Student: The target is a bacterial 2Fe-2S ferredoxin: MVGARRMTGRGAAAGALRRAGRMSQYERHVFVCDGKRCGRDGSEDVRDALKECVSRAGLKKRVRINRAGCLGQCGHGPMVVVYPEGVWYAGVDAAGGRRIGEEHLIGGRVVSALRYVAPPGDNKR

The starting minibinder is: MKLYIQIEEEDDGQYVYIITDKDTIILEKIKDVKDIIYSKDYLSIMADDEKGERIALLFELENDKIKPKLKIKKIEDDDDDDDDDEIKGFIL

Co-folded model of the target and the binder:
């Protein structure tokens, strides 16, 4: 899954060393996926609804929103995933995006009606 | 918890070190780190992989341990003007 390993070796002695530039502190990171390649227009409307809600609530510096490709759950899009809670939403349209923005991102409550529980062994890409 | 992220540039790409008091993870096969999003228990590294595809690598941070959680592919560039465009290191 992740191309990571526990560190030994290489150490700070190799190559040019640079600290990361700006690290952006956010309370939440939200990903919007169309779930199907032909449904990207729907995921854009969801992203716009979420961004509008976050902006109006003054949360633009606290909630990061990105569109993404497949989240391994094809056929369930548009999808919205909210971290750090790890909550997945499926079948989200613009109205659903506004609900997620108001209830979850602002109000701190999961929108149960849209919540998606991935089947075991989610081996989708 | 103290979190330290360091990027080393090498001939074969960037190496990203995620370091806490109890744990160290090295990310490899990174062409270019684009953004680092963090909170007290969450970390996302947004980067271009070795093939130029934009990805996000998500980690939970718990008890000074770094737990890989998810890799998300085909991240689109966002157009937020307040998102940092200085990802290449802290200016010391």

Tutor: All the structures and binding effects here are computed predictions, and none has been measured.

Student: Is the binder edit Glu9Gln predicted to be an improvement or a regression over the starting design?

Tutor: Neither; it performs on par. Glu9, on the binder's first strand, only grazes the target's Gly15. The pose shifts and the uncharged glutamine finds no lasting partner, so there seems little to lose or gain. The starting design remains the incumbent.

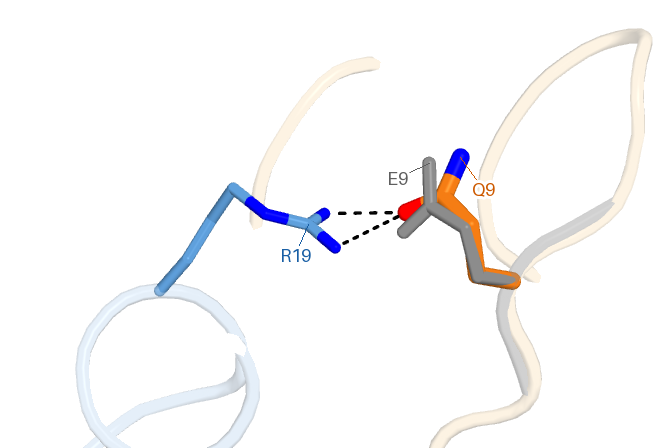
Glu9Gln near target Arg19, with the old binder overlaid on the new pose, the old side chain gray, the new one orange and target residues blue. In every panel, a dashed line is a polar contact in that particular model; some don't hold up in repeat predictions, and the text doesn't count them.

Student: Does the Ile26Trp variant lose affinity?

Tutor: No, predicted affinity is preserved. On the binder's third strand, isoleucine rests against target Met7, whereas tryptophan lies against target Arg5. An aromatic ring suits arginine's long side chain, but this looks like an even exchange, and Ile26 stays.

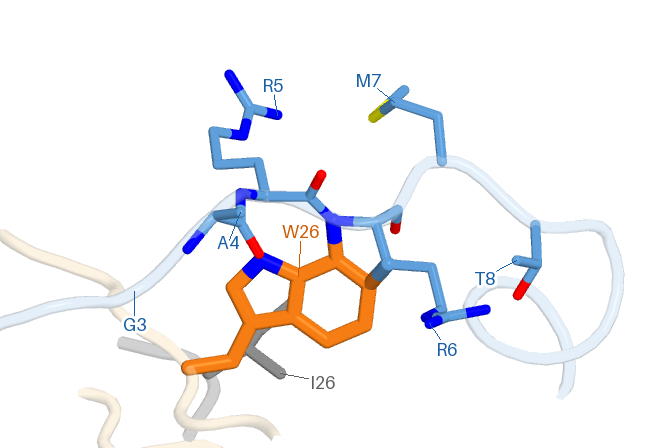
Ile26Trp beside target residues Gly3 to Thr8.

Student: Is Ser39Ala better, worse or the same for binding?

Tutor: Better, by prediction. Ser39, on the binder's fourth strand, just brushes target Tyr26. With alanine the pose shifts, and the residue settles against both Tyr26 and Glu27 of the target. A small nonpolar group may fit here more comfortably than a hydroxyl that needs a partner. This becomes the incumbent.

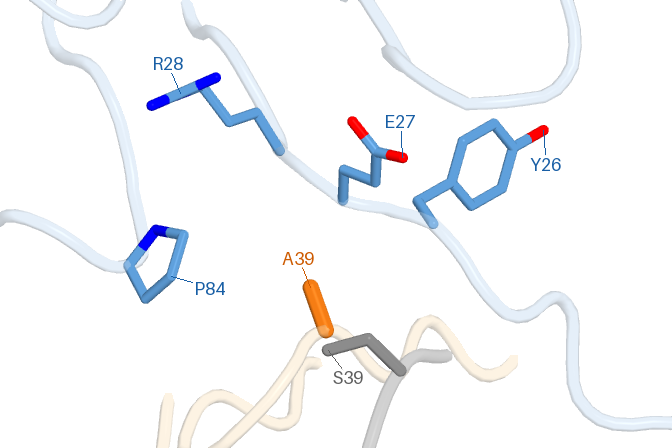
Ser39Ala with target Tyr26, Glu27, Arg28 and Pro84.

Student: Is the binder improved by Glu50Asp/Ile87Tyr?

Tutor: It appears not; predicted binding is unchanged. Neither the loop position 50 nor the helix position 87 holds on to the target, before or after. As the pose shifts, binder Leu70 gains target Trp88 while binder Ala39 loses target Tyr26. Neither edit is kept.

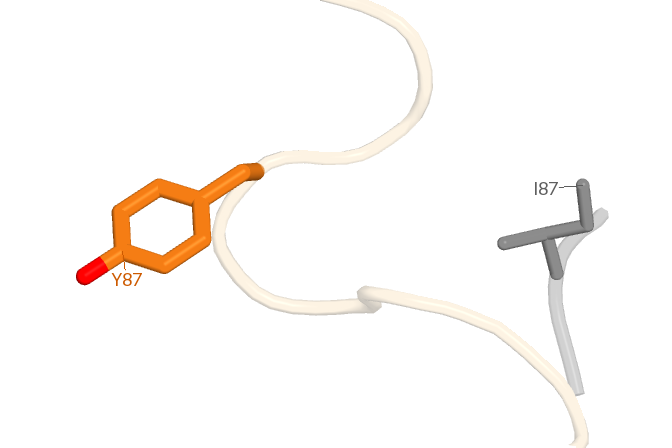
Ile87Tyr with the old binder overlaid on the new pose and no target residue close enough to draw.

Student: How would you classify the effect of Ile7Ala/Asp85Phe on binding?

Tutor: Predicted binding is decreased. Ile7, on the binder's first strand, lies against target Ala20, and alanine loses that contact. Phe85 in the helix merely skims target Arg22, where aspartate had no partner. The pose also moves, so I cannot divide the blame between the edits. Both are dropped.

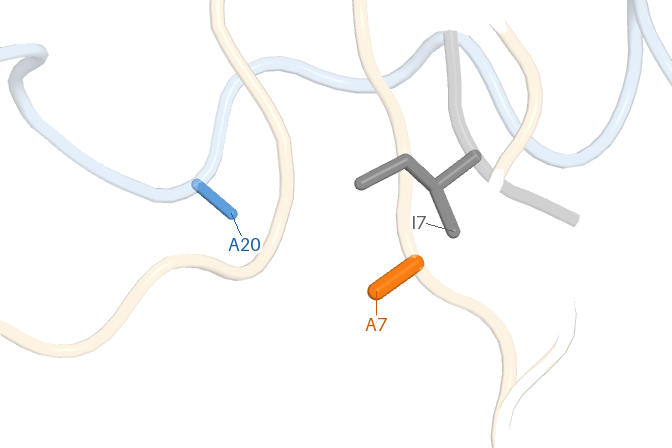
Ile7Ala beside target Ala20.

Student: Would Phe90Ile leave the binder binding any differently?

Tutor: No, essentially no differently in the prediction. Neither side chain at this helix position engages the target. In the shifted pose, binder Ile36 gains a backbone hydrogen bond to target Arg22, and binder Tyr17 leaves target Met7. The incumbent stands.

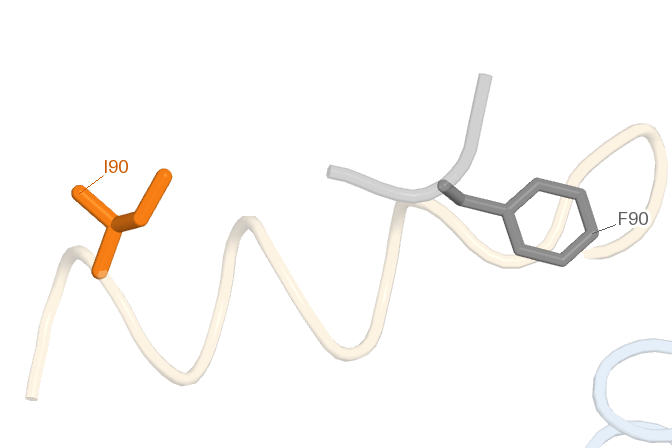
Phe90Ile with the old binder overlaid on the new pose and no target residue near enough to show.

Student: Is Asp21Glu/Tyr38Leu/Gly89Asp an improvement or a regression?

Tutor: A predicted improvement, and all three edits carry forward. Of these positions, only 38, on the fourth strand, touches the target. Leucine gives up tyrosine's contact with target Met23 but keeps target Gln25 and the backbone hydrogen bonds to Ser24 and Tyr26. Next door, binder Ala39 moves onto target Arg28, and binder Lys40 meets target Glu27 and Pro84. The smaller side chain may let the strand reseat, though no edit is isolated.

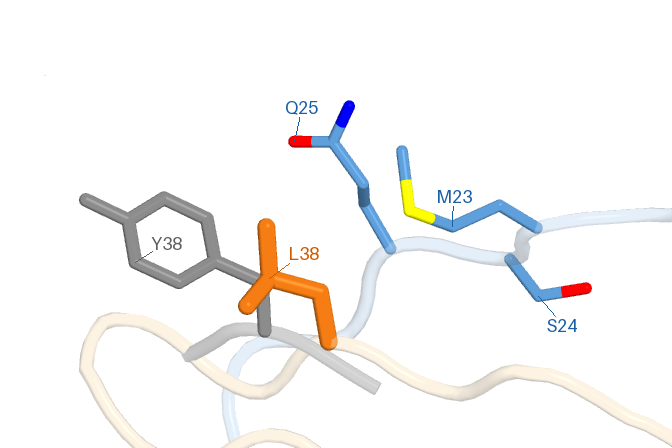
Tyr38Leu with target Met23, Ser24 and Gln25.

Student: Does the Gln6Phe/Ile37Gly/Leu38Tyr variant lose affinity?

Tutor: Yes, it is predicted to lose a great deal. Binder Ile37 nestles against target Tyr26, His29 and Arg64, and glycine has no side chain to fill that space. The pose shifts, and Tyr38 lacks leucine's backbone bond to target Tyr26 and its contact with Gln25. Position 6 is marginal either way. A loosened fourth strand is the likely cause, and the variant is discarded.

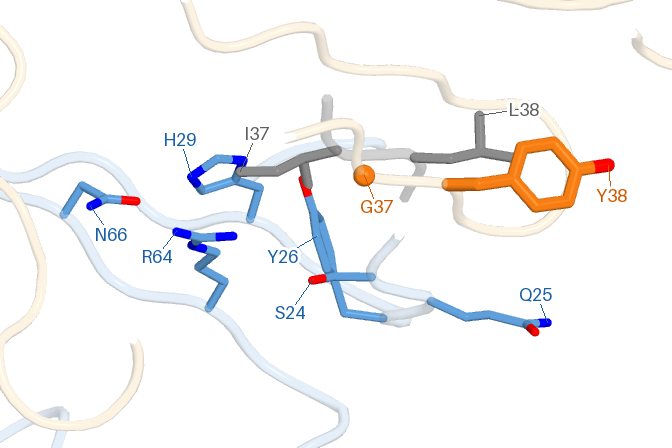
Leu38Tyr and Ile37Gly with target Ser24, Gln25, Tyr26, His29, Arg64 and Asn66.

Student: Is Tyr17Gln/Ile36Trp/Lys73Met better, worse or the same?

Tutor: Far worse, by prediction, so none is kept. On the binder's second strand, glutamine loses most of tyrosine's contact with target Met7. Trp36 hardly reaches target Met23, where isoleucine sat snugly, and loses the backbone bond to target Ser24. Met73 retains its backbone bond to target Gly69. That points toward the first two edits without separating them.

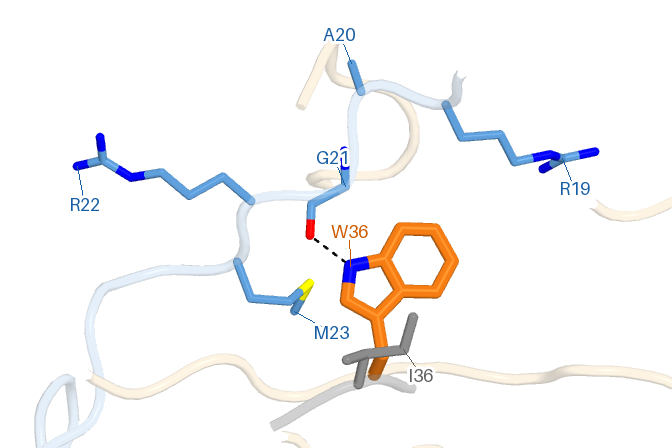
Ile36Trp beside target residues Arg19 to Met23.

Student: Is the binder improved by Glu8Phe/Ala39Val/Glu76Gln?

Tutor: It appears not; the prediction is level, and the incumbent stays. Binder position 8 is peripheral with either residue. Val39 keeps target Arg28 and adds Tyr26 and Pro84. In the binder's loop, Gln76 still holds target Arg67 and removes a negative charge near target Asp34. Losses elsewhere, including binder Ser44's hydrogen bond to target His29, may cancel those gains.

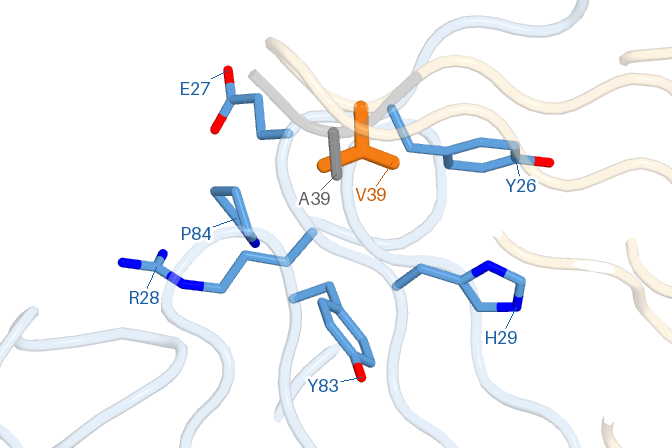
Ala39Val with target Tyr26 to His29, Tyr83 and Pro84.

Student: Does Lys40Gly/Ile87Tyr increase binding, decrease it or leave it unchanged?

Tutor: Predicted binding is increased, making this the new incumbent. Glycine surrenders most of lysine's contact with target Glu27 and Pro84, and Tyr87 only brushes target Lys61. The gains come elsewhere: binder Ile5 and Ile7 meet target Gly21, and binder Glu8 forms a salt bridge with target Arg10. Glycine may relax the loop after the fourth strand. Ile87Tyr brought no gain alongside Glu50Asp, which hints at Lys40Gly without proving it.

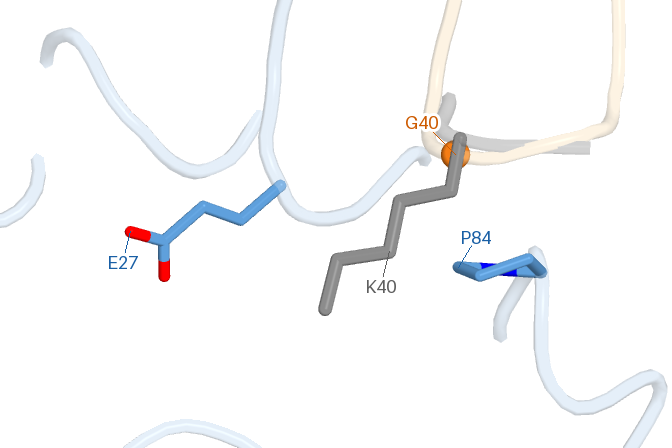
Lys40Gly with target Glu27 and Pro84.

Student: Would Lys71Tyr make it bind any differently?

Tutor: Yes, more weakly in the prediction. Lys71, on the binder's seventh strand, lies against target Val2, which tyrosine scarcely reaches. Other binder residues pick up Val2, but binder Leu3 loses target Met23 and binder Ile5 loses target Gly21. The rigid ring may change how the target's N-terminal stretch lies along the binder. Lys71 stays.

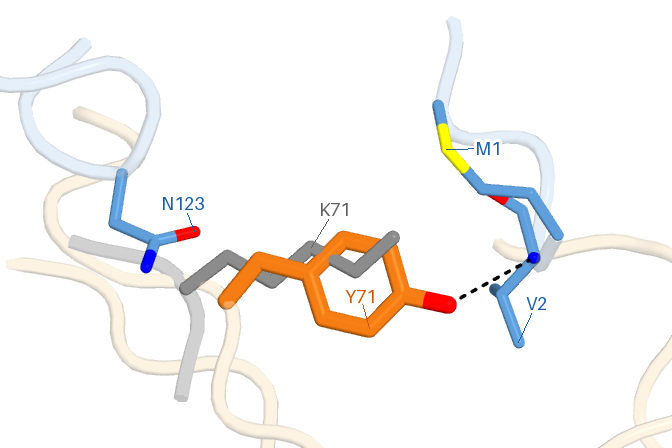
Lys71Tyr with target Met1, Val2 and Asn123.

Student: Is Ile36Tyr an improvement or a regression?

Tutor: A predicted regression, so it is dropped. Tyrosine keeps target Met23 and the backbone bond to Ser24, trades Gly21 for Ala20 and Arg22, and hydrogen-bonds to the Ala20 backbone. However, binder Ile5 and Ile7 lose their backbone bonds to target Gly21 and Arg19. I infer that a large ring here disturbs the first strand's pairing, which is consistent with the poor result for the variant containing Trp36.

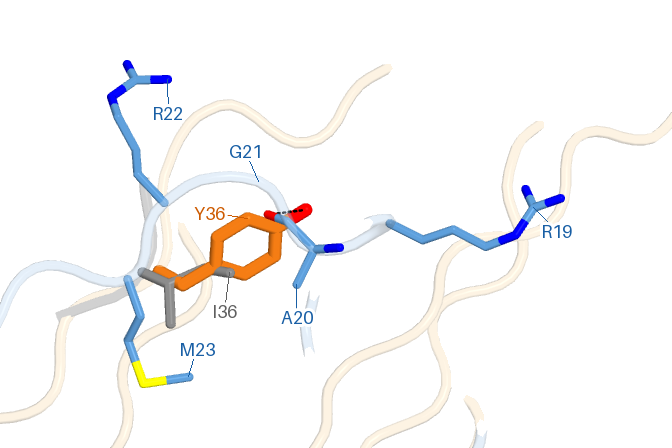
Ile36Tyr beside target residues Arg19 to Met23.

Student: Does the Leu38Tyr/Ala39Val/Lys73Val variant lose affinity?

Tutor: Yes, the predicted loss is large, and the incumbent holds. The pose shifts, and Tyr38 loses the backbone bonds to target Ser24 and Tyr26. Val39 trades target Arg28 for Glu27 and Pro84, while Val73 stays bonded to target Gly69 but not Cys70. Both variants restoring Tyr38 fare badly, but both carry other edits, and tyrosine paired well with the target in the starting design. Its effect may depend on its neighbors.

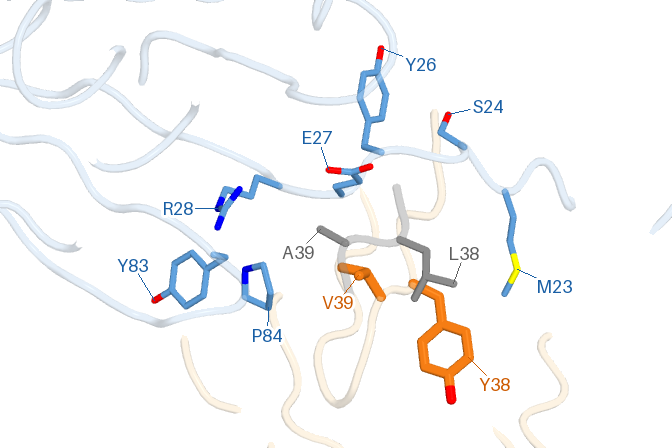
Ala39Val and Leu38Tyr with target Met23, Ser24, Tyr26, Glu27, Arg28, Tyr83 and Pro84.

Student: Is Ile37Gly alone better, worse or the same?

Tutor: Far worse, the prediction says. Removing the side chain forfeits the packing against target Tyr26, His29 and Arg64, and binder Ile5 also comes away from target Gly21. Glycine favors strands poorly as well, so both fit and backbone stability probably suffer. This edit could by itself account for round eight's loss. Ile37 stays.

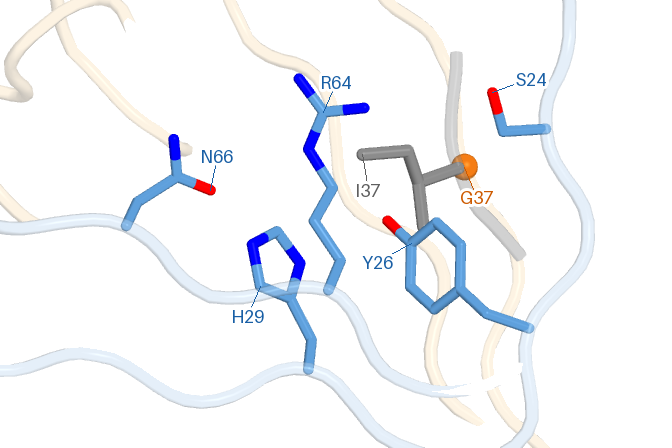
Ile37Gly with target Ser24, Tyr26, His29, Arg64 and Asn66.

Student: Is the binder improved by Ile7Ala alone?

Tutor: It appears not; predicted binding holds steady, and Ile7 is retained. Isoleucine bonds to the backbone of target Arg19 and lies against Arg19 and Gly21. Alanine bonds to Arg18 and touches Ala20 instead, while binder Ile5 switches its bond from target Gly21 to Ala20. The pairing seems to slide by one residue and survive. Round five's loss may therefore reflect Asp85Phe or the different incumbent.

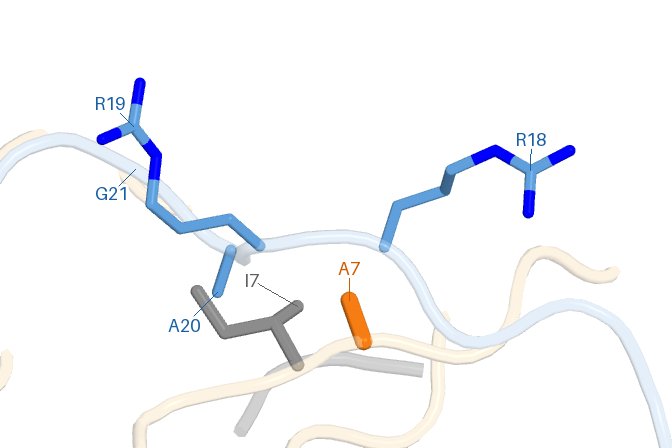
Ile7Ala beside target residues Arg18 to Gly21.

Student: How would you classify Gln6His/Ile37Ala?

Tutor: Predicted binding is decreased, and neither edit is kept. His6 gains target Leu17, where glutamine made only glancing contacts. Ala37 keeps target Tyr26 but cannot reach His29 or Arg64, although binder Met46 picks up both. The loss is milder than with glycine, which fits a need for bulk at 37, though His6 clouds the comparison.

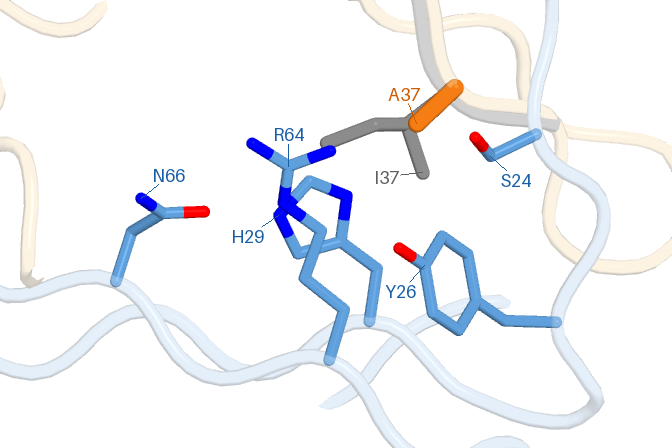
Ile37Ala with target Ser24, Tyr26, His29, Arg64 and Asn66.

Student: Would Glu76Tyr leave it binding any differently?

Tutor: No, predicted binding is essentially the same. Tyrosine loses the salt bridge to target Arg67 but keeps the packing and backbone bond there, adding a hydrogen bond to target Asp34 and contact with Ala68. As with glutamine earlier, the charge seems dispensable while the backbone bond persists. Glu76 stays.

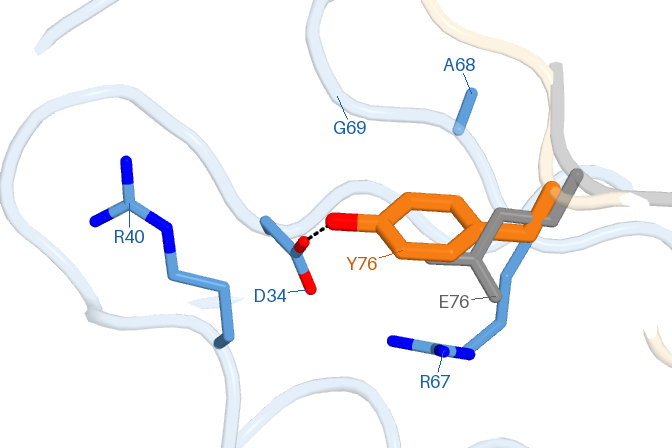
Glu76Tyr with target Asp34, Arg40, Arg67, Ala68 and Gly69.

Student: Which design comes out best overall?

Tutor: The incumbent from round eleven, which is predicted to bind far better than the start and has a confidently modelled interface. It carries Asp21Glu/Tyr38Leu/Ser39Ala/Lys40Gly/Ile87Tyr/Gly89Asp: MKLYIQIEEEDDGQYVYIITEKDTIILEKIKDVKDIILAGDYLSIMADDEKGERIALLFELENDKIKPKLKIKKIEDDDDDDDDDEYKDFIL

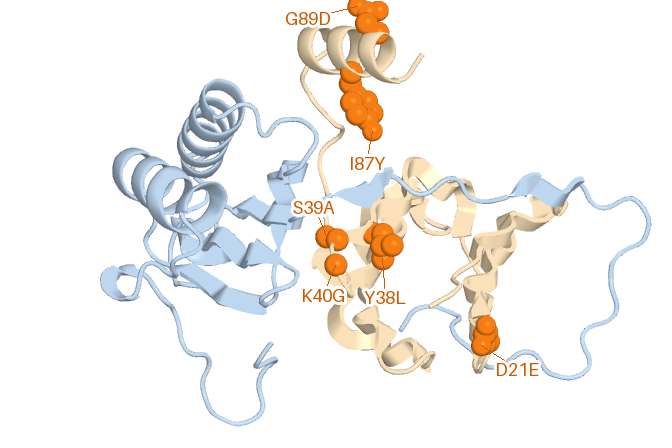
The final complex, with the target pale blue, the binder pale orange and side chains that differ from the start as orange spheres.

Student: What does this target want from a binder?

Tutor: The predictions favor backbone pairing supported by well-fitted nonpolar side chains. The binder's fourth strand, pairing with target Ser24 and Tyr26, looks central. It does best with a branched isoleucine at 37 against target Tyr26, His29 and Arg64, and isoleucine at 36 beside target Met23. Alanine is favored over serine at 39. Leu38 and Gly40 belong to improved designs, though neither is tested alone.

Around that, the binder's first strand pairs with target Leu17 to Gly21, and binder residues 73 to 76 follow the backbone of target Arg67 to Cys70. Binder Ala56, Leu58, Ile72 and Ile75 cover target Phe31, while binder Glu28, Asp35, Asp78 and Asp80 meet the target's arginines and lysine. Those side chains go unedited, so their importance is inferred from contacts. Binder positions 7, 26 and 76 tolerate the single substitutions tried.

The predictions argue against shrinking Ile37, placing large aromatics at 36, putting tyrosine at 71, and perhaps restoring Tyr38. They also favor judging an edit by the whole interface, since a new local contact can come at the expense of a neighboring strand's pairing.